# Substitutions in a minibinder against an Actinomycetes minor capsid protein

The target is a minor capsid protein from Actinomycetes.

Target sequence: MTAPENPPSLSEEFAELLDELGVATYDPAGVGGNVFVLGLPADPDLAVRVATYAGVESDSKHGYDEPNVQVWVRGPRGNPVAAERLAQRVYLACHGLRPRTLPGGTPVLSCIGNQAGPIYVGPDEHGRHELSVNFRVELRRRGLRNRT

Starting binder sequence: HDDDDDDRREAARIKRQFVQLVNDFQARYRANRRRRRRRRRRRDADADADADADARQLAQVQQLAQNLRDAGGDPSFARRQLRQLQNIIRRHR

Co-folded model of the target and the binder:
């Protein structure tokens, strides 16, 4: 019996990429680390959330998958600079990535920030400062190699 | 009580979704701007009017983003800002 046919999501691969690049620590079990997929837990204060969402279809003429990846950064109440520094490290590590294969095997052709850096999105209800880093990611889909 | 935590989580989800939609809007705005530059070389009056309308929509989106940044986590207010953003994006005319 082969391995399950449920490959990791792009959010999971990108979270692991942040770990591989030395930006944050991803534990897929959700127990340790400070990078999380789809949710953002109450602790730790300094934390990162990765989610994907579909891109605008205005440039789909080439048939590439171009999803967006949102990297949401939260930091401690008394130290907004920690959140800003972590968000900036995410941006600098991922913006302009050379073509590579993500940890789950997905080929990435490009990763380009949609803004010229992190955007500050205000504090949460506990006064913890939040920033968002958004990337447009070009993927190469395996479907072109699967005939009929 | 625990309802307050659920409201905070919901407001946080709405805020993150709002920022996703702003990002999508900005990508559309940039693509449309490239097409309008080609049209300006051929027909000045219509392309200029379309560019002015798009710039006003971008300013509205930026104001909604500022309102949400200032609001402090009320999910009802956040939903209202999200709906206004969705209405701006849906308008074709």
């Amino acid at each position: 019996m082969t391995a399950p046919e449920n490959p990791p999501s792009l959010s999971e691969e990108f979270a692991e990429l942040l770990d591989e690049l030395g930006v944050a620590t991803y534990d897929p079990a959700g127990v340790g680390g400070n990078v999380f997929v789809l949710g953002l837990p109450a602790d730790p204060d300094l934390a990162v959330r990765v989610a994907t969402y579909a891109g605008v279809e205005s440039d789909s003429k080439h048939g590439y998958d171009e999803p967006n990846v949102q990297v949401w950064v939260r930091g401690p109440r008394g130290n907004p600079v920690a959140a800003e520094r972590l968000a900036q490290r995410v941006y600098l590590a991922c913006h302009g990535l050379r073509p590579r294969t993500l940890p789950g095997g997905t080929p990435v052709l490009s990763c380009i920030g949609n803004q010229a850096g992190p955007i500050y999105v205000g504090p949460d209800e506990h006064g913890r400062h939040e920033l968002s880093v958004n990337f447009r990611v070009e993927l190469r889909r395996r479907g072109l190699r699967n005939r009929t | 009580h625990d309802d307050d935590d659920d409201d905070r989580r919901e407001a946080a989800r709405i805020k993150r979704q709002f920022v996703q939609l702003v990002n999508d809007f900005q990508a559309r705005y940039r693509a449309n701007r490239r097409r309008r530059r080609r049209r300006r070389r051929r027909r000045d009056a219509d392309a200029d009017a379309d560019a002015d309308a798009d710039a006003r929509q971008l300013a509205q989106v930026q104001q909604l983003a500022q309102n949400l940044r200032d609001a402090g986590g009320d999910p009802s207010f956040a939903r209202r800002q999200l709906r206004q953003l969705q209405n701006i994006i849906r308008r074709h005319r």

All structures here are computed, so every effect on binding is a prediction rather than a measurement.

## Around the target's Trp72 and Val121

The first mutant puts arginine in place of the binder's Lys15, in helix 1, and the predicted outcome is a loss of engagement. Lys15 lies against the target's Trp72 and Val121, hydrogen-bonds to the Val121 backbone and forms a salt bridge with Glu130. Arginine keeps the charge, but the mutant cannot be placed reliably. Its broader tip may fit this arrangement poorly.

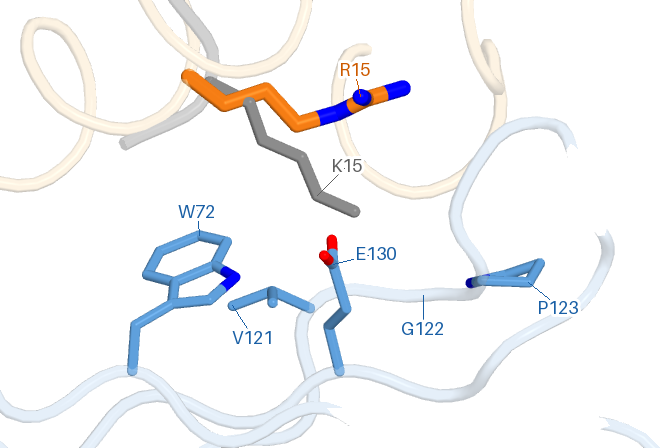
Arginine in place of Lys15, overlaid on the earlier pose near target Trp72, Val121 and Glu130, with the old side chain gray, the new orange and target residues blue. Only one of the repeated predictions is pictured each time, with dashes for its possible hydrogen bonds; some don't hold up in repeat predictions, and the text doesn't count them.

With glutamate in place of Arg69, in helix 2, the binder is a weaker predicted hit than the starting design. Arg69 rests on the target's Tyr120 and Val121. The mutant's position is uncertain, but a shorter, negative side chain plausibly covers that pair less well.

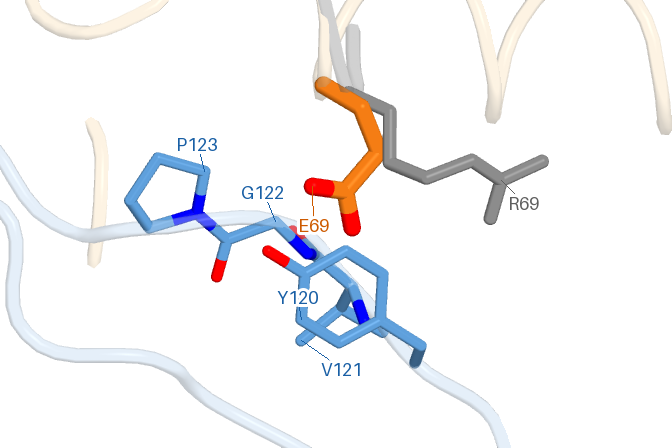
Glutamate in place of Arg69, overlaid on the earlier pose beside target Tyr120 and Val121.

Histidine in place of Arg16 together with glutamine in place of Asn23 seems unfavorable to modelled binding. In helix 1, Arg16 contacts the target's Trp72 and, despite their like charges, Arg49, while Asn23 hydrogen-bonds to the target's Tyr53, Asn114 and Gln115. No dependable complex emerges, and either substitution could be responsible.

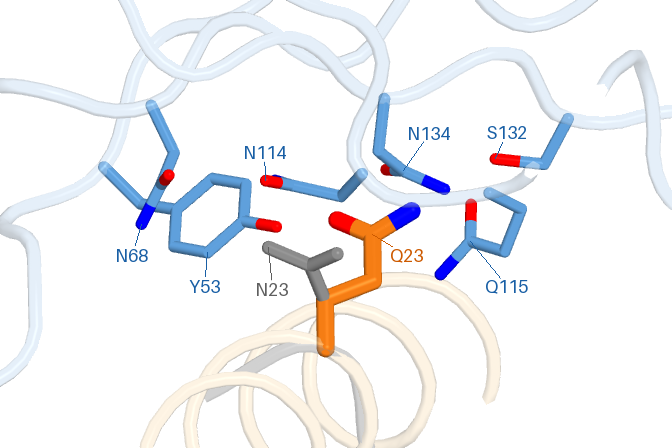
Glutamine in place of Asn23, overlaid on the earlier pose among target Tyr53, Asn114 and Gln115.

Lysine in place of the binder's Arg69 produces tighter predicted binding than the starting design. Contact moves from the target's Tyr120 and Val121 to Val121 and Gly122, where a slimmer positive side chain may settle more comfortably. This mutant becomes the incumbent, the best design so far and the base for further substitutions.

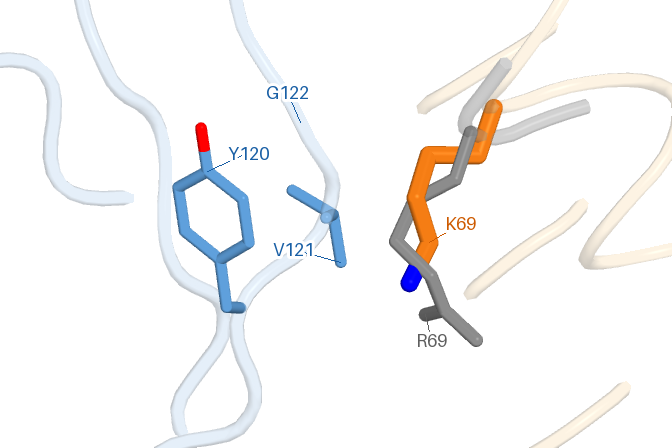
Lysine in place of Arg69, beside target Tyr120, Val121 and Gly122.

Arginine in place of Lys15, now alongside Lys69, makes predicted binding deteriorate sharply. The incumbent's Lys15 still joins the target's Trp72, Val121 and Glu130, and the mutant again finds no convincing placement.

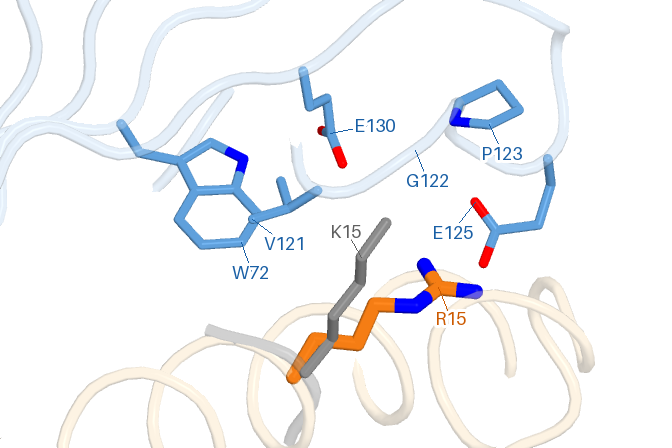
Arginine in place of Lys15, overlaid on the earlier pose near target Trp72, Val121 and Glu130.

For arginine in place of Lys15 with tyrosine in place of Gln26, the computed outcome is a large loss. Besides altering the partner of the target's Glu130, this removes a helix 1 amide that hydrogen-bonds to the target's Gln115. The complex is too uncertain to reveal what tyrosine does.

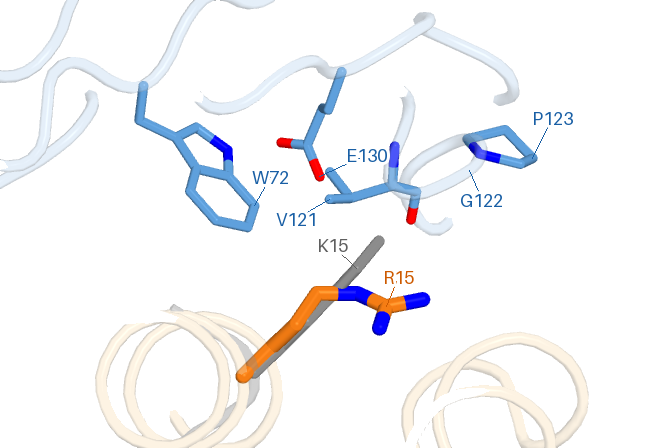
Arginine in place of Lys15, overlaid on the earlier pose by target Trp72, Val121 and Glu130.

## Along helix 1 and across to helix 2

With serine in place of Val19 and proline in place of Asn23, the binder is a far weaker predicted hit than the incumbent. Val19 covers the target's Trp72 and Val121, while Asn23 hydrogen-bonds to its Gln115 and touches its Asn134. Serine offers less nonpolar surface and proline tends to break helices, so either could explain why no clear binding mode appears.

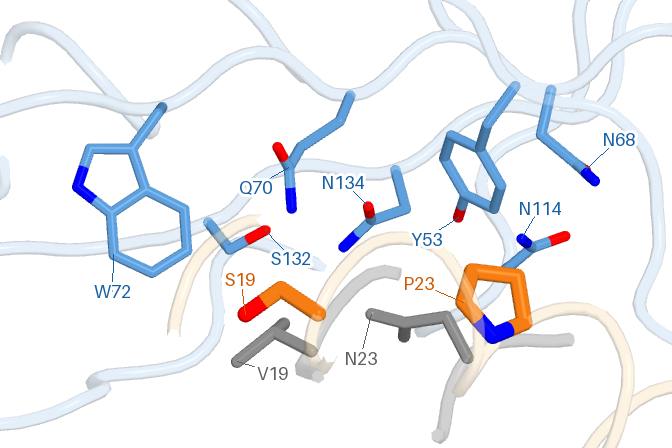
Serine in place of Val19 and proline in place of Asn23, overlaid on the earlier pose near target Trp72 and Asn134.

Arginine in place of Lys15 with leucine in place of Ala65 appears strongly unfavorable to predicted binding. Ala65, in helix 2, has no consistent target partner, and the mutant's placement is unreliable. Arg15 alone already costs this incumbent heavily, so the result says little about leucine.

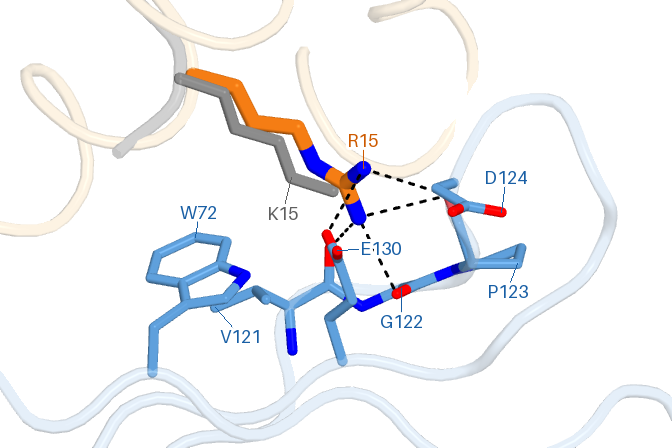
Arginine in place of Lys15, near target Trp72, Val121, Asp124 and Glu130.

Asparagine in place of Gln20 and glycine in place of Asp24 produce much looser modelled binding. The binder's Gln20 hydrogen-bonds to the target's Gln70 and Tyr53. Its Asp24 bonds to the target's Asn68 and lies against Tyr53, Gly55 and Val56. Shorter reach or a floppier helix could be the cause, though there is no trustworthy pose to check.

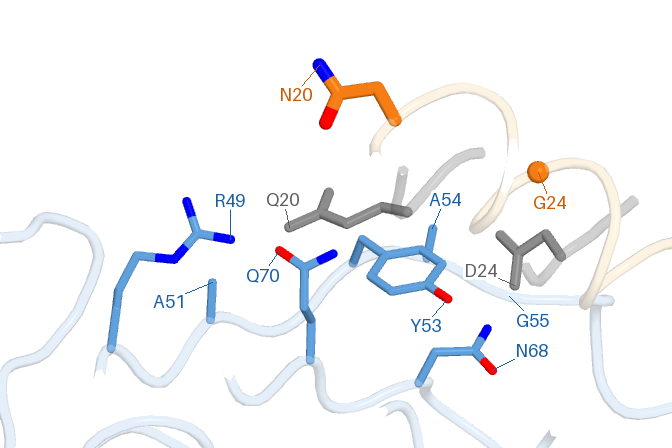
Asparagine in place of Gln20 and glycine in place of Asp24, near target Tyr53, Asn68 and Gln70.

With asparagine in place of Arg30, farther along helix 1, predicted binding falls steeply. Arg30 hydrogen-bonds to the backbone of the target's Asn114. The mutant has no settled placement, perhaps because asparagine cannot span that gap from where the helix sits.

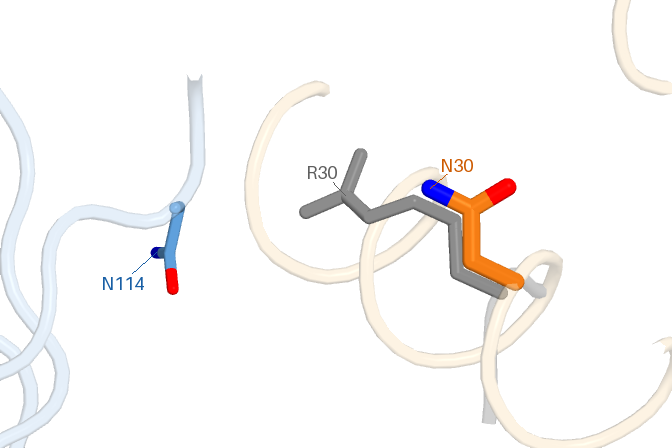
Asparagine in place of Arg30, overlaid on the earlier pose beside target Asn114.

## Helix 2 and the adjoining loop

The predicted outcome of alanine in place of the binder's Asp50 is essentially no change. Neither side chain engages the target consistently. Elsewhere, binder Asp24 loses touch with target Val56, and binder Lys69 with target Gly122, at no evident cost. The incumbent keeps Asp50.

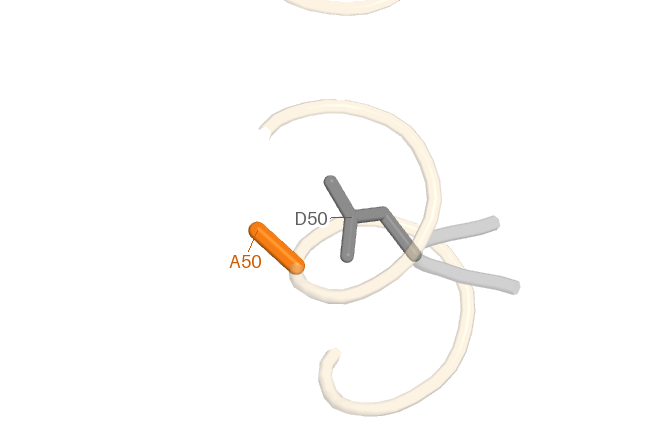
Alanine in place of Asp50, with no target residue near enough to draw.

With asparagine in place of Gly73, the binder is expected to be a far weaker hit. This loop glycine only grazes the target's Glu125, so contacts hardly explain the result. The mutant's pose is unresolved, and the loop may need a backbone conformation that glycine adopts more easily.

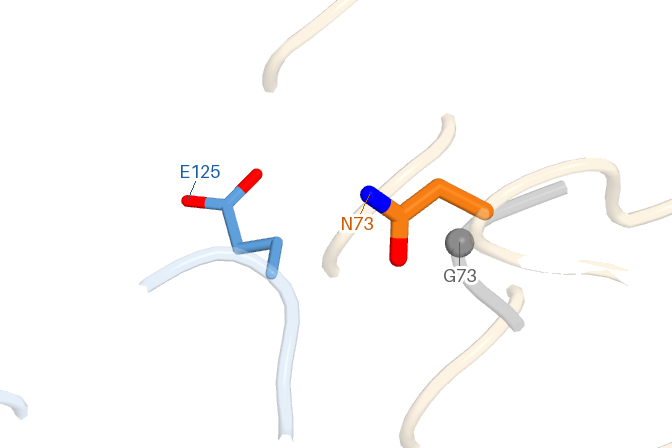
Asparagine in place of Gly73, near target Glu125.

## The target's Asn114 to Val121 stretch

Arginine in place of Lys15 with asparagine in place of Arg30 seems favorable to predicted binding, and both enter the incumbent. Each alone is very damaging in the same background, but together they come with a shifted pose. Arg15 keeps the contact and backbone hydrogen bond with the target's Val121 while giving up Trp72 and Glu130. Asn30 hydrogen-bonds to both backbone and side chain of the target's Asn114.

The binder's Arg16 now takes over the Glu130 salt bridge and leaves the target's like-charged Arg49, though it loses a backbone hydrogen bond to the target's Gln70. Binder Ala12 meets target Asp124, and binder Asn23 bonds to target Ser132. The likely reading is that the pair supports a better-matched seating that neither substitution can stabilize alone.

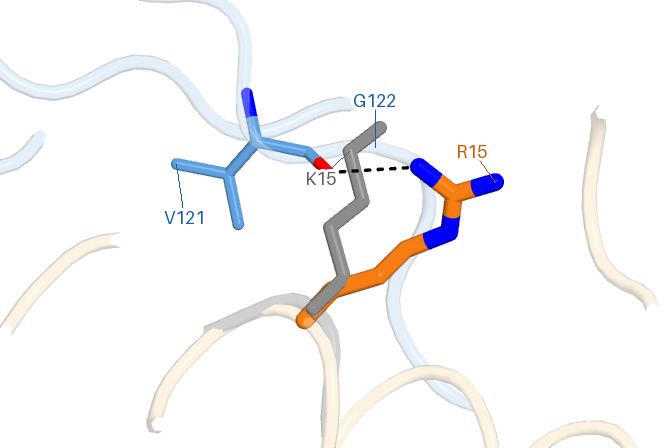
Arginine in place of Lys15 near target Val121 and Gly122, with the old binder overlaid on the new pose.

Lysine in place of Arg28 and arginine in place of Lys69 produce roughly equivalent computed binding. Neither residue at binder position 28 has a steady partner, while Arg69 leans on the target's Tyr120, which Lys69 only brushes in this pose. Both exchanges preserve charge, and neither is carried forward.

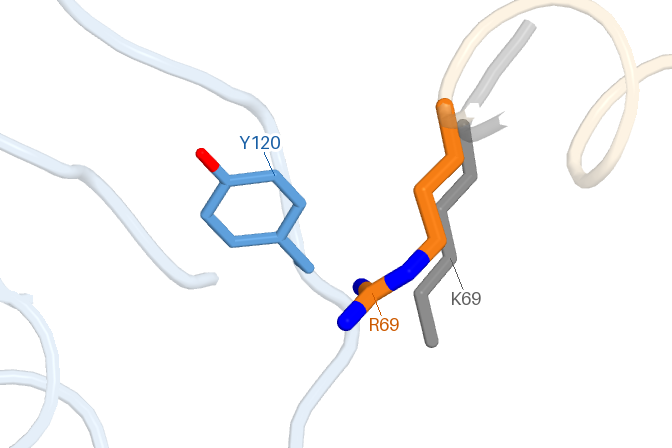
Arginine in place of Lys69, beside target Tyr120.

## Near the target's Val56, Gln115 and Ile119

With valine in place of the binder's Ala27, predicted binding improves over the incumbent. Alanine scarcely reaches the target's Tyr53, Asn68 and Asn114, whereas valine sits against its Val56. The added hydrophobic contact apparently outweighs losing the hydrogen bond from binder Asn23 to target Ser132 and a salt bridge from binder Arg34 to target Glu66. Val27 is kept.

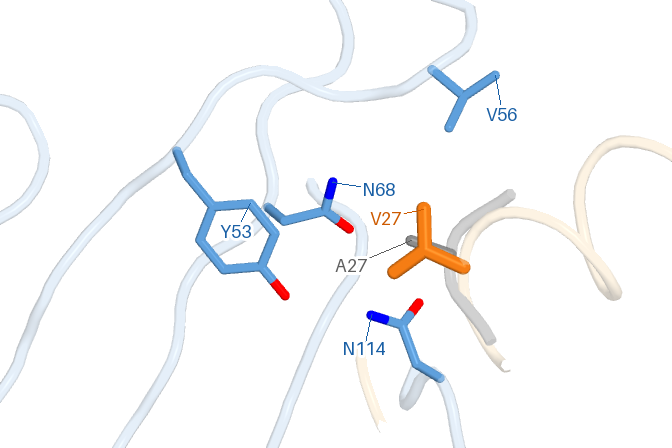
Valine in place of Ala27, among target Tyr53, Val56, Asn68 and Asn114.

For tyrosine in place of Gln26 with leucine in place of Ala65, the predicted outcome is improved engagement, and both are kept. Gln26 touches the target's Asn114 and Gln115, whereas tyrosine lies against Gln115 alone. Leucine reaches the target's Ile119, giving a previously idle helix 2 position a hydrophobic partner. Binder Asn23 also regains target Ser132, and binder Val27 meets target Tyr53. The gain cannot be assigned to either substitution separately.

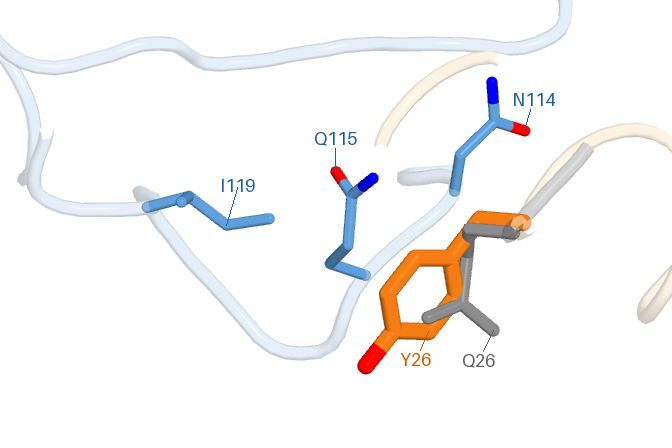
Tyrosine in place of Gln26, near target Asn114, Gln115 and Ile119.

## The interface as a whole

The best design overall is: HDDDDDDRREAARIRRQFVQLVNDFYVRYNANRRRRRRRRRRRDADADADADADARQLAQVQQLLQNLKDAGGDPSFARRQLRQLQNIIRRHR

It carries Arg15, Tyr26, Val27, Asn30, Leu65 and Lys69. Its interface is modelled with confidence, and it is predicted to bind far better than the starting design.

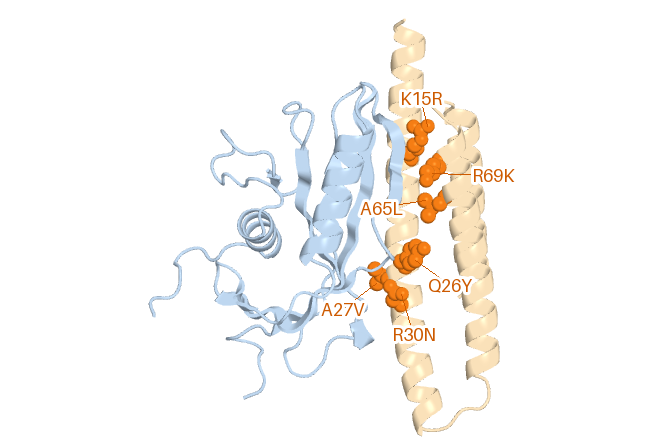
The whole final complex, with the target pale blue, the binder pale orange and side chains that differ from the start as orange spheres.

The predictions favor a helix laid across the target's strands, with nonpolar side chains meeting its hydrophobic patches. Binder Val19 covers target Trp72, Ile119 and Val121, and valine does better than alanine at binder position 27, near target Tyr53 and Val56. From helix 2, Leu65 meets target Ile119, favored in combination with Tyr26 on target Gln115. Position 69, beside target Tyr120, suits a long positive side chain, with lysine's advantage over arginine evident only in the earlier pose.

The favored polar contacts are amides in the middle of the interface and positive charges facing the target's acids. Binder Gln20 bonds to target Gln70, and binder Asn23 to target Gln115, Ser132 and Asn134. The binder's Arg9 and Arg16 pair with the target's Glu125 and Glu130, respectively. Binder positions 15 and 30 are best chosen together, as arginine against target Val121 and asparagine against target Asn114.

The predictions argue against introducing either half of that pair alone, placing glutamate at 69 or exchanging the loop's Gly73 for asparagine. With less certainty about individual residues, they also disfavor shrinking Val19 or Gln20, altering Arg16 and Asn23 together, and putting proline or glycine into the binding face of helix 1.